Student: The target is a MarR family transcriptional regulator, a DNA-binding protein from Pseudonocardiaceae.

Its sequence is: MTLIEQHEDDYSDRSLIRQLRRLTVETDRFSDVLRETLGMHRTDFSALAVIMDSAGAGKPLSPGELSELLHLSPSATTALLDRLEAGGYVRRDRSPTDRRRVELHLRAQVQRSGRDFFAPLGEQYAAAWAHFDDAERAVIARFLYASIEATVRGRKALPTASDDLPGAET

The starting minibinder is: SKKAEKAIADLDKMIKDLNEKKLSIVIFKLANLKAAFLDNKEIRDLGQEIIDVLEEEGDKEKGLKILNEIRKIVES

Structure prediction before any mutation:
């Protein structure tokens, strides 16, 4: 971190967007180091990450949704899921609310190991956040929630691969 | 083979990690090993046996013995 950098507009939209981008870059770097430490293929690690994220949001993924998120063919998705199931990472179950839907879940032993891997990061966050009081935390929580929703809306407004994107280069 | 060479390197790292009591890392790497050996039930079963031994009994010595057994299978 450089001491010559700036704080004249620390709360401007531009500054806030920049800090969110920096955080994304650093969390991606953390994930890359973890993946390398665990010796996992990128695709398998990415699949576990998105399955975990969707479960945390209360919306377990189907194999078809996983295929779409990872940009995999149906056959590549099946092969990946066969590996992850054989490894004991995931299980496939019928949805309790829609028996035609298959849902992907992390197995408990992998979830326990995963919590241990992220515990040191959680400790760093806890130390960094220790000085925020309840009122400040409430504002931060609202900021993060609004930012997540805006990002999702922005992504959904983007054209798909088959749409014309004005001014886009390929 | 390249798969066997990678597996041996991974197993040697797991042995080191287990001696350093990094149990969660070893358990996760064993799941990765099982995923890599989809068509070898013997290796997958031995890998799961280590996971069970480490989680249920905490028996590092038995875990190391089974890790070396897997290593011999991969070398053969």
């Amino acid at each position: 971190m450089t001491l010559i950098e700036q704080h004249e507009d620390d709360y401007s939209d531009r500054s806030l967007i920049r800090q969110l981008r920096r955080l994304t870059v650093e969390t991606d770097r953390f994930s890359d180091v973890l993946r390398e430490t665990l010796g996992m293929h990128r695709t398998d690690f990415s699949a576990l990450a998105v399955i975990m994220d969707s479960a945390g949001a209360g919306k377990p993924l189907s194999p078809g949704e996983l295929s779409e998120l990872l940009h995999l063919s149906p056959s590549a998705t099946t092969a990946l899921l066969d590996r992850l199931e054989a490894g004991g990472y995931v299980r496939r179950d019928r949805s309790p609310t829609d028996r035609r839907r298959v849902e992907l879940h992390l197995r408990a032993q992998v979830q326990r190991s995963g919590r241990d891997f992220f515990a040191p990061l959680g400790e760093q966050y806890a130390a960094a956040w220790a000085h925020f009081d309840d009122a400040e935390r409430a504002v931060i929580a609202r900021f993060l929630y609004a930012s997540i929703e805006a990002t999702v809306r922005g992504r959904k407004a983007l054209p798909t691969a088959s749409d014309d994107l004005p001014g886009a280069e390929t | 083979s390249k798969k066997a060479e990678k597996a041996i390197a991974d197993l040697d790292k797991m042995i080191k990690d287990l001696n350093e009591k990094k149990l969660s890392i070893v358990i996760f790497k064993l799941a990765n090993l099982k995923a890599a050996f989809l068509d070898n039930k013997e290796i997958r079963d031995l890998g799961q046996e280590i996971i069970d031994v480490l989680e249920e009994e905490g028996d590092k010595e038995k875990g190391l013995k089974i890790l070396n057994e897997i290593r011999k299978i991969v070398e053969s």

How does this design sit on it?

Tutor: Mostly through its second helix. Binder F28 rests among the target's L38, M40, Y89, V110, S113 and F117, a largely hydrophobic patch. Binder S24 hydrogen-bonds to target D116, while K29 and N32 bond to the target backbone at T37 and G39. Further along, the binder's A31, K34, A35 and loop residue L38 meet target Y89, G87, R83 and D82, respectively. From the third helix, I51 touches target Q109 and E55 forms a salt bridge with target R112. Every structure and outcome here comes from a computational prediction, with no laboratory measurement behind it.

Student: Each candidate puts substitutions into the best binder so far, the parent. What does A31G do?

Tutor: It makes a far better predicted binder and becomes the parent. Alanine presses against target Y89, whereas glycine only grazes Y89 and G87, and binder I27 gains contact with target Q109. Glycine usually costs a helix some stability, but here removing the methyl group may let the helix settle more comfortably against the target.

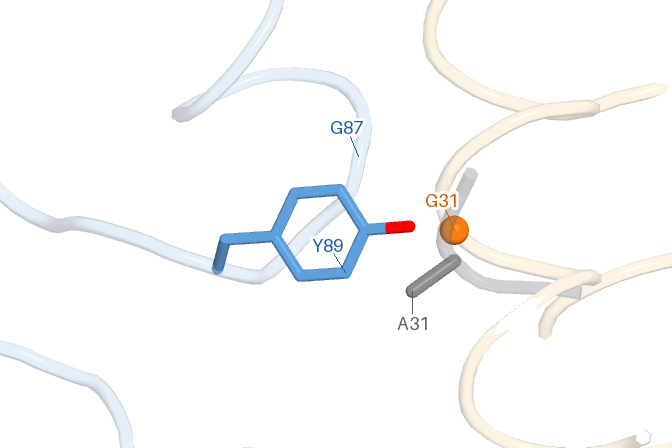
A31G beside target G87 and Y89, with the old side chain in gray, the new one in orange and target residues in blue. These views use one predicted model apiece and draw its polar contacts as dashes; only those that persist from model to model count as bonds in the text.

Student: How about F28N?

Tutor: The calculation strongly disfavors it. In the parent, the ring lies against target L38, M40, L48, Y89 and F117. With asparagine, the binder has no reliable placement at all. A short polar amide probably cannot stand in for a large hydrophobic group on that patch.

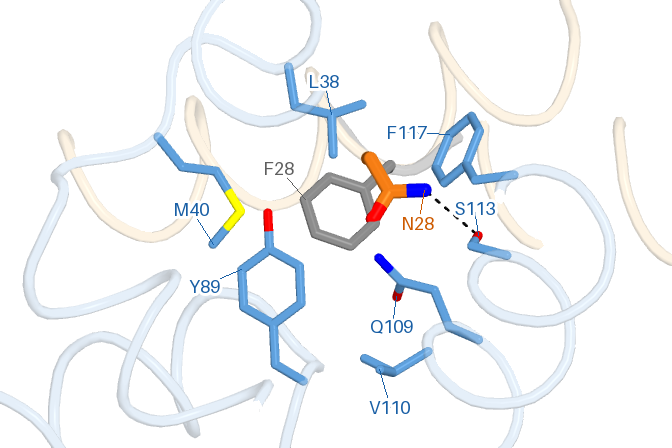
F28N with target L38, M40, Y89, V110 and F117.

Student: And G31A/L38E together?

Tutor: That candidate is a much poorer predicted binder, and its position on the target is uncertain. It restores the methyl group by target G87 and Y89 and swaps a leucine touching target A86 for an acid. The starting design has a defined pose with A31, so the glutamate may add harm of its own, perhaps through repulsion from target D82.

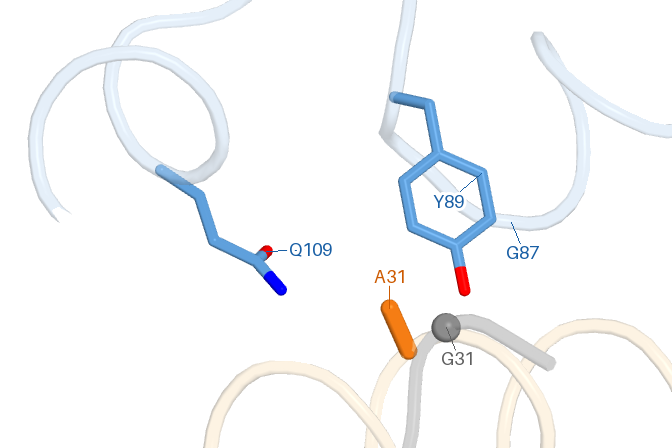
G31A near target G87, Y89 and Q109.

Student: What happens with A35D?

Tutor: It is heavily disfavored by the calculation. Aspartate lies against target R83 as alanine does, but forms no salt bridge. Binder K34 loses its contact with target G87, although S24 gains one with target S113. An acid beside an arginine sounds attractive, yet this spot may be too cramped for a carboxylate.

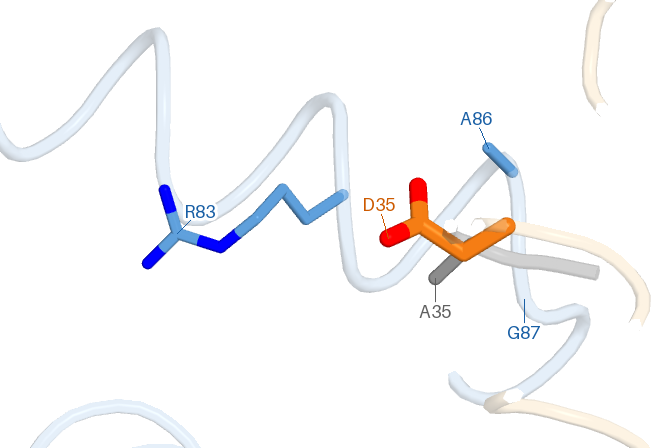
A35D with target R83, A86 and G87.

Student: What about L38V in the binder's loop?

Tutor: The calculation is essentially indifferent, so the parent stays. Valine touches target A86 just as leucine does, suggesting that a shorter hydrophobic side chain is enough there.

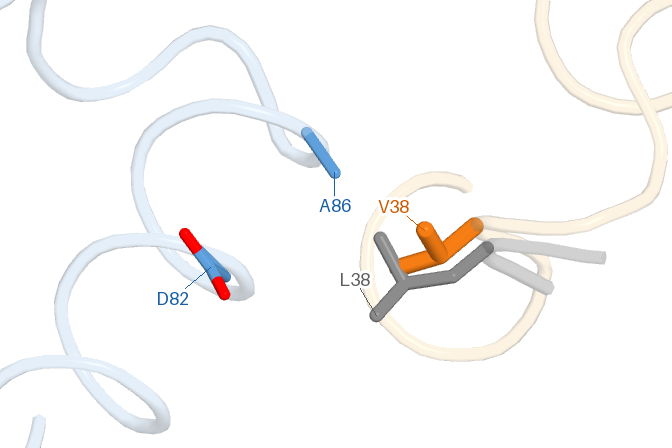
Binder L38V near target D82 and A86.

Student: How does K34Q/I51L fare?

Tutor: It is a far poorer predicted binder. Lysine rests on target G87, while glutamine only brushes A86 and G87, and binder L38 loses its contact with A86. At position 51, both isoleucine and leucine skim target Q109. The visible losses cluster near position 34, but neither substitution is tested alone, so the cause stays open.

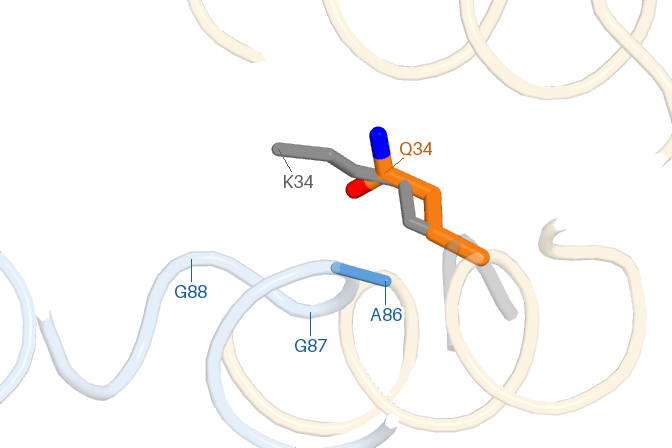
K34Q beside target A86, G87 and G88.

Student: And I50V, in the third helix?

Tutor: It is neither favored nor disfavored, and is not kept. Neither side chain has lasting contact with the target, which may be why trimming it matters little. Binder N32 picks up a hydrogen bond to the backbone of target G39, without evident benefit.

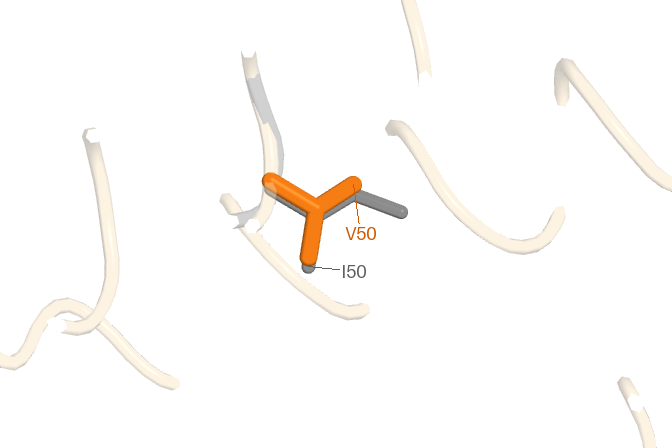
I50V, with no target residue near enough to draw.

Student: What comes of F28M/L38M?

Tutor: The calculation favors this pair, and the candidate becomes the parent. Compared with phenylalanine, M28 gives up target M40 and L48, keeps L38, Y89 and F117, and adds V110 and S113. Its backbone still hydrogen-bonds to Y89. In the loop, M38 only lightly touches target D82 and A86, where leucine leaned on A86.

Elsewhere, binder S24 and I25 gain contact with target S113 and F117, respectively, and N32 bonds to the backbone of target G39. A flexible hydrophobic chain may fit the patch better than a rigid ring, but the gain belongs to the pair.

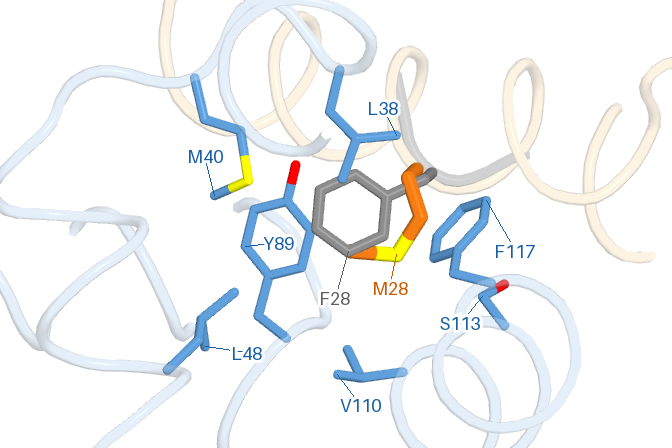
F28M among target L38, M40, Y89, V110, S113 and F117.

Student: What about S24F/K34M?

Tutor: As a predicted binder it is about level with the parent, which stays. F24 spreads over target S113, G114, F117 and F118, but cannot make serine's hydrogen bond to D116. M34 sits on target G87, as lysine does. Meanwhile binder M28 loses target S113 and F117, and I27 loses target Q109, so the new ring may gain its contacts at its neighbors' expense.

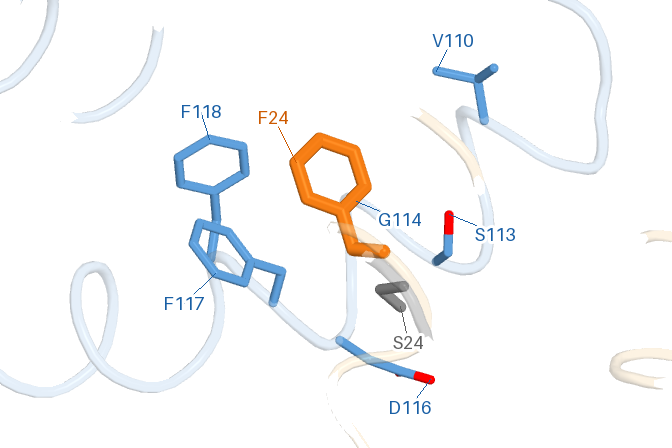
S24F with target S113, G114, D116, F117 and F118.

Student: And K34M alone?

Tutor: This is a better predicted binder, and it takes over as parent. The contact with target G87 persists, binder S24 gains a hydrogen bond to target S113, and I25 loses contact with target T37. Methionine may cover the exposed backbone at G87 with less desolvation cost than a charged lysine. The comparison also suggests that S24F cancels this gain in the previous candidate.

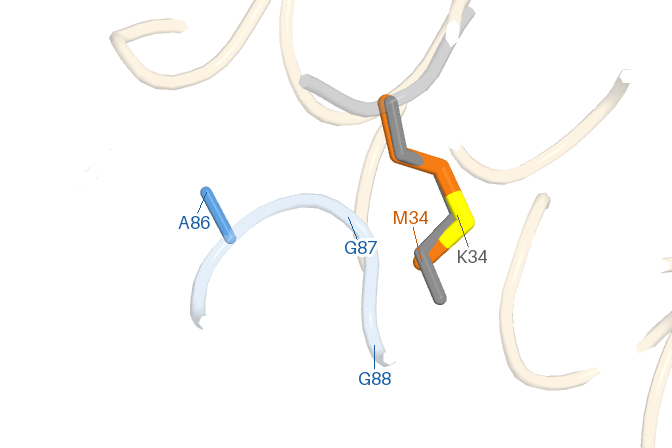
K34M beside target A86, G87 and G88.

Student: Does A36N make a difference?

Tutor: Hardly any in the calculation, and it is not carried forward. Neither alanine nor asparagine engages the target consistently. Binder N32 loses hydrogen bonds to target Y89 and the backbone of target L38, so those particular bonds appear dispensable.

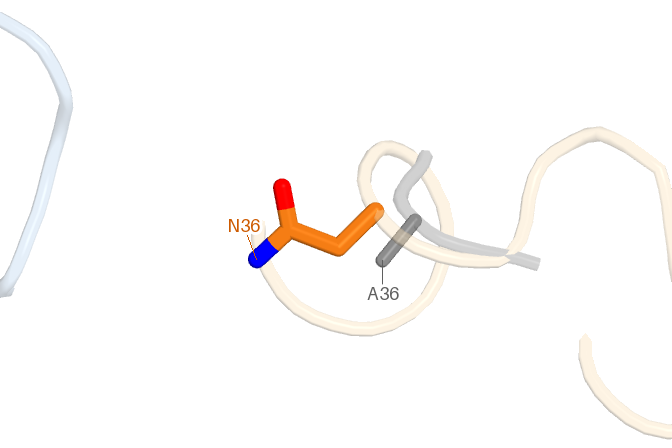
A36N, with no target residue within drawing range.

Student: What does I51A do?

Tutor: It gives a poorer predicted binder. Isoleucine lies against target Q109, which alanine scarcely reaches. The larger side chain probably supplies useful packing from the third helix, and may also support the binder's own fold.

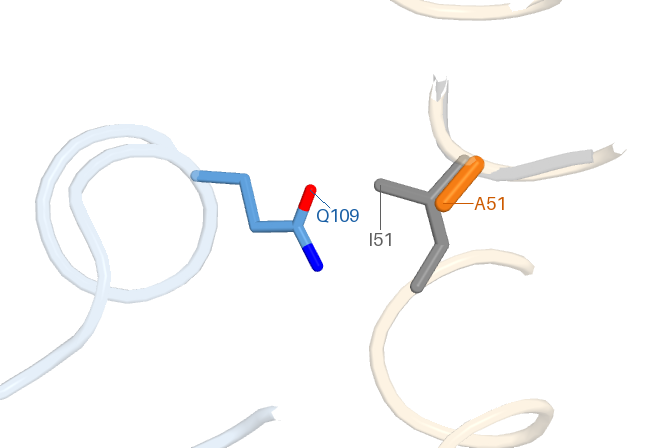
I51A next to target Q109.

Student: How is A35S received?

Tutor: The calculation has no real preference, so alanine stays. Serine keeps the contact with target R83 and adds a hydrogen bond to its backbone. It seems small enough to fit, and the bond may only repay the cost of taking its hydroxyl out of water.

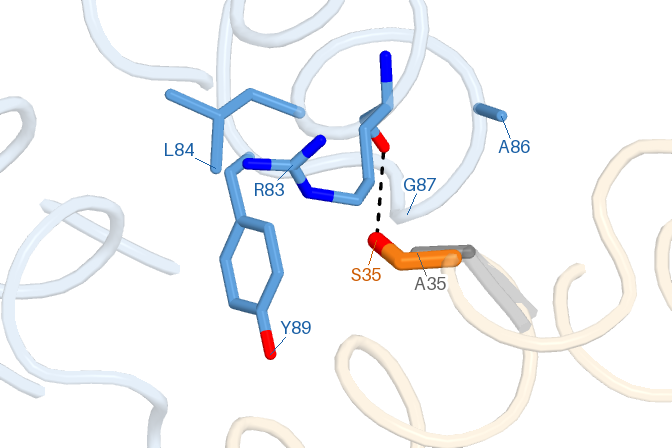
A35S with target R83, L84, A86, G87 and Y89.

Student: And G31K/A35D?

Tutor: These are sharply disfavored, and no dependable binding pose emerges. In the parent, G31 lies close to target G87 and Y89, and A35 rests on R83. A long lysine plausibly lacks room at position 31, but A35D is already very damaging alone in an earlier parent, so lysine's share is unknown.

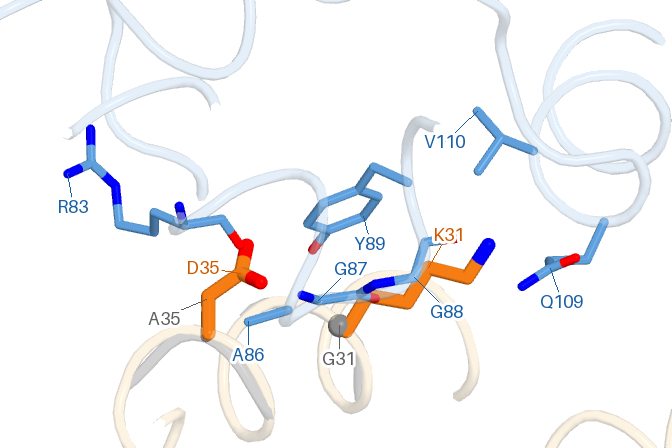
G31K/A35D laid onto the parent's pose, near target R83, A86, G87 and Y89.

Student: What about A35Y?

Tutor: Tyrosine makes a much poorer predicted binder. It still contacts target R83, but binder M34 comes away from target G87, and M38 from target D82. The ring likely props this end of the helix off the surface. With alanine and serine tolerated and aspartate not, a size limit fits all the variants here.

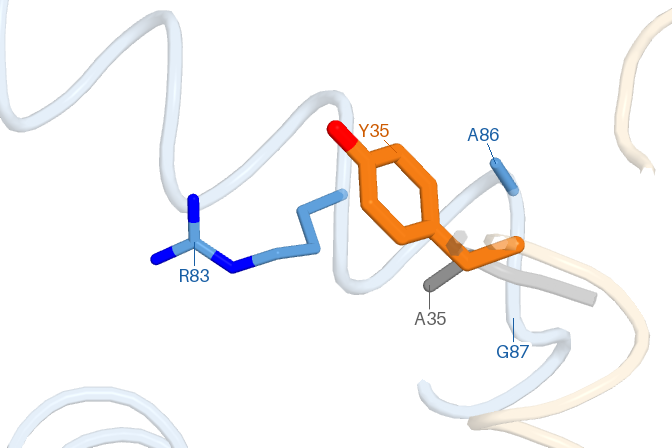
A35Y with target R83, A86 and G87.

Student: What if A35S/A36N are combined?

Tutor: The predicted binding is about unchanged, and the parent stays. Each behaves as it does alone: S35 touches target R83 and bonds to its backbone, while N36 stays clear of the target. Binder N32 again loses bonds to target Y89 and the L38 backbone.

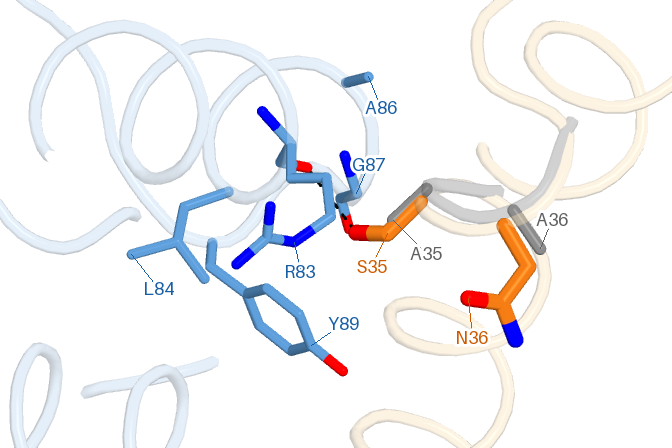
A35S/A36N, with target R83, L84, A86, G87 and Y89 drawn.

Student: And I25F?

Tutor: It is no better or poorer as a predicted binder, so it is not kept. Isoleucine touches target F117, and phenylalanine reaches target T37 and L38 as well. The contacts do not explain why the broader coverage brings no gain.

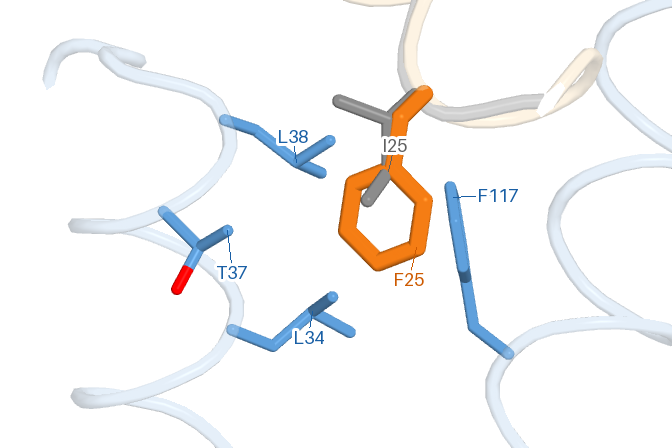
I25F with target L34, T37, L38 and F117.

Student: Which design comes out best overall?

Tutor: The one carrying F28M/A31G/K34M/L38M. It is a far better predicted binder than the start, with a confidently modelled interface.

Its sequence is: SKKAEKAIADLDKMIKDLNEKKLSIVIMKLGNLMAAFMDNKEIRDLGQEIIDVLEEEGDKEKGLKILNEIRKIVES

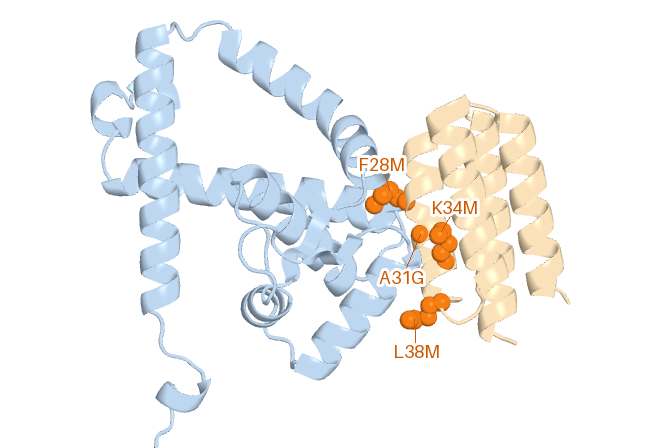
The final complex, with the target in pale blue, the binder in pale orange and side chains that differ from the start as orange spheres.

Student: So what does this target want from a binder?

Tutor: The predictions favor a helix with a sizable hydrophobic side chain at binder position 28, against target L38, Y89, V110, S113 and F117. Methionine or phenylalanine serves there, while asparagine is strongly disfavored. They also favor very small residues along the same face: glycine at 31, by target G87 and Y89, and alanine or serine at 35, against target R83.

Around these, the calculation prefers methionine to lysine at 34, over target G87, and isoleucine to alanine at 51, against target Q109. Binder position 38 accepts leucine, valine or methionine, and 25 accepts isoleucine or phenylalanine. The best design also keeps polar links from S24 to target S113 and D116, from N32 to target Y89 and the backbone at L38 and G39, and from E55 to target R112, though their individual worth is not established.

The predictions argue against aspartate or tyrosine at 35 and against enlarging 31. Less directly, they argue against an acid at 38 and a ring at 24. An extra contact or hydrogen bond often brings no predicted gain, and close fit along the second helix appears to count for more.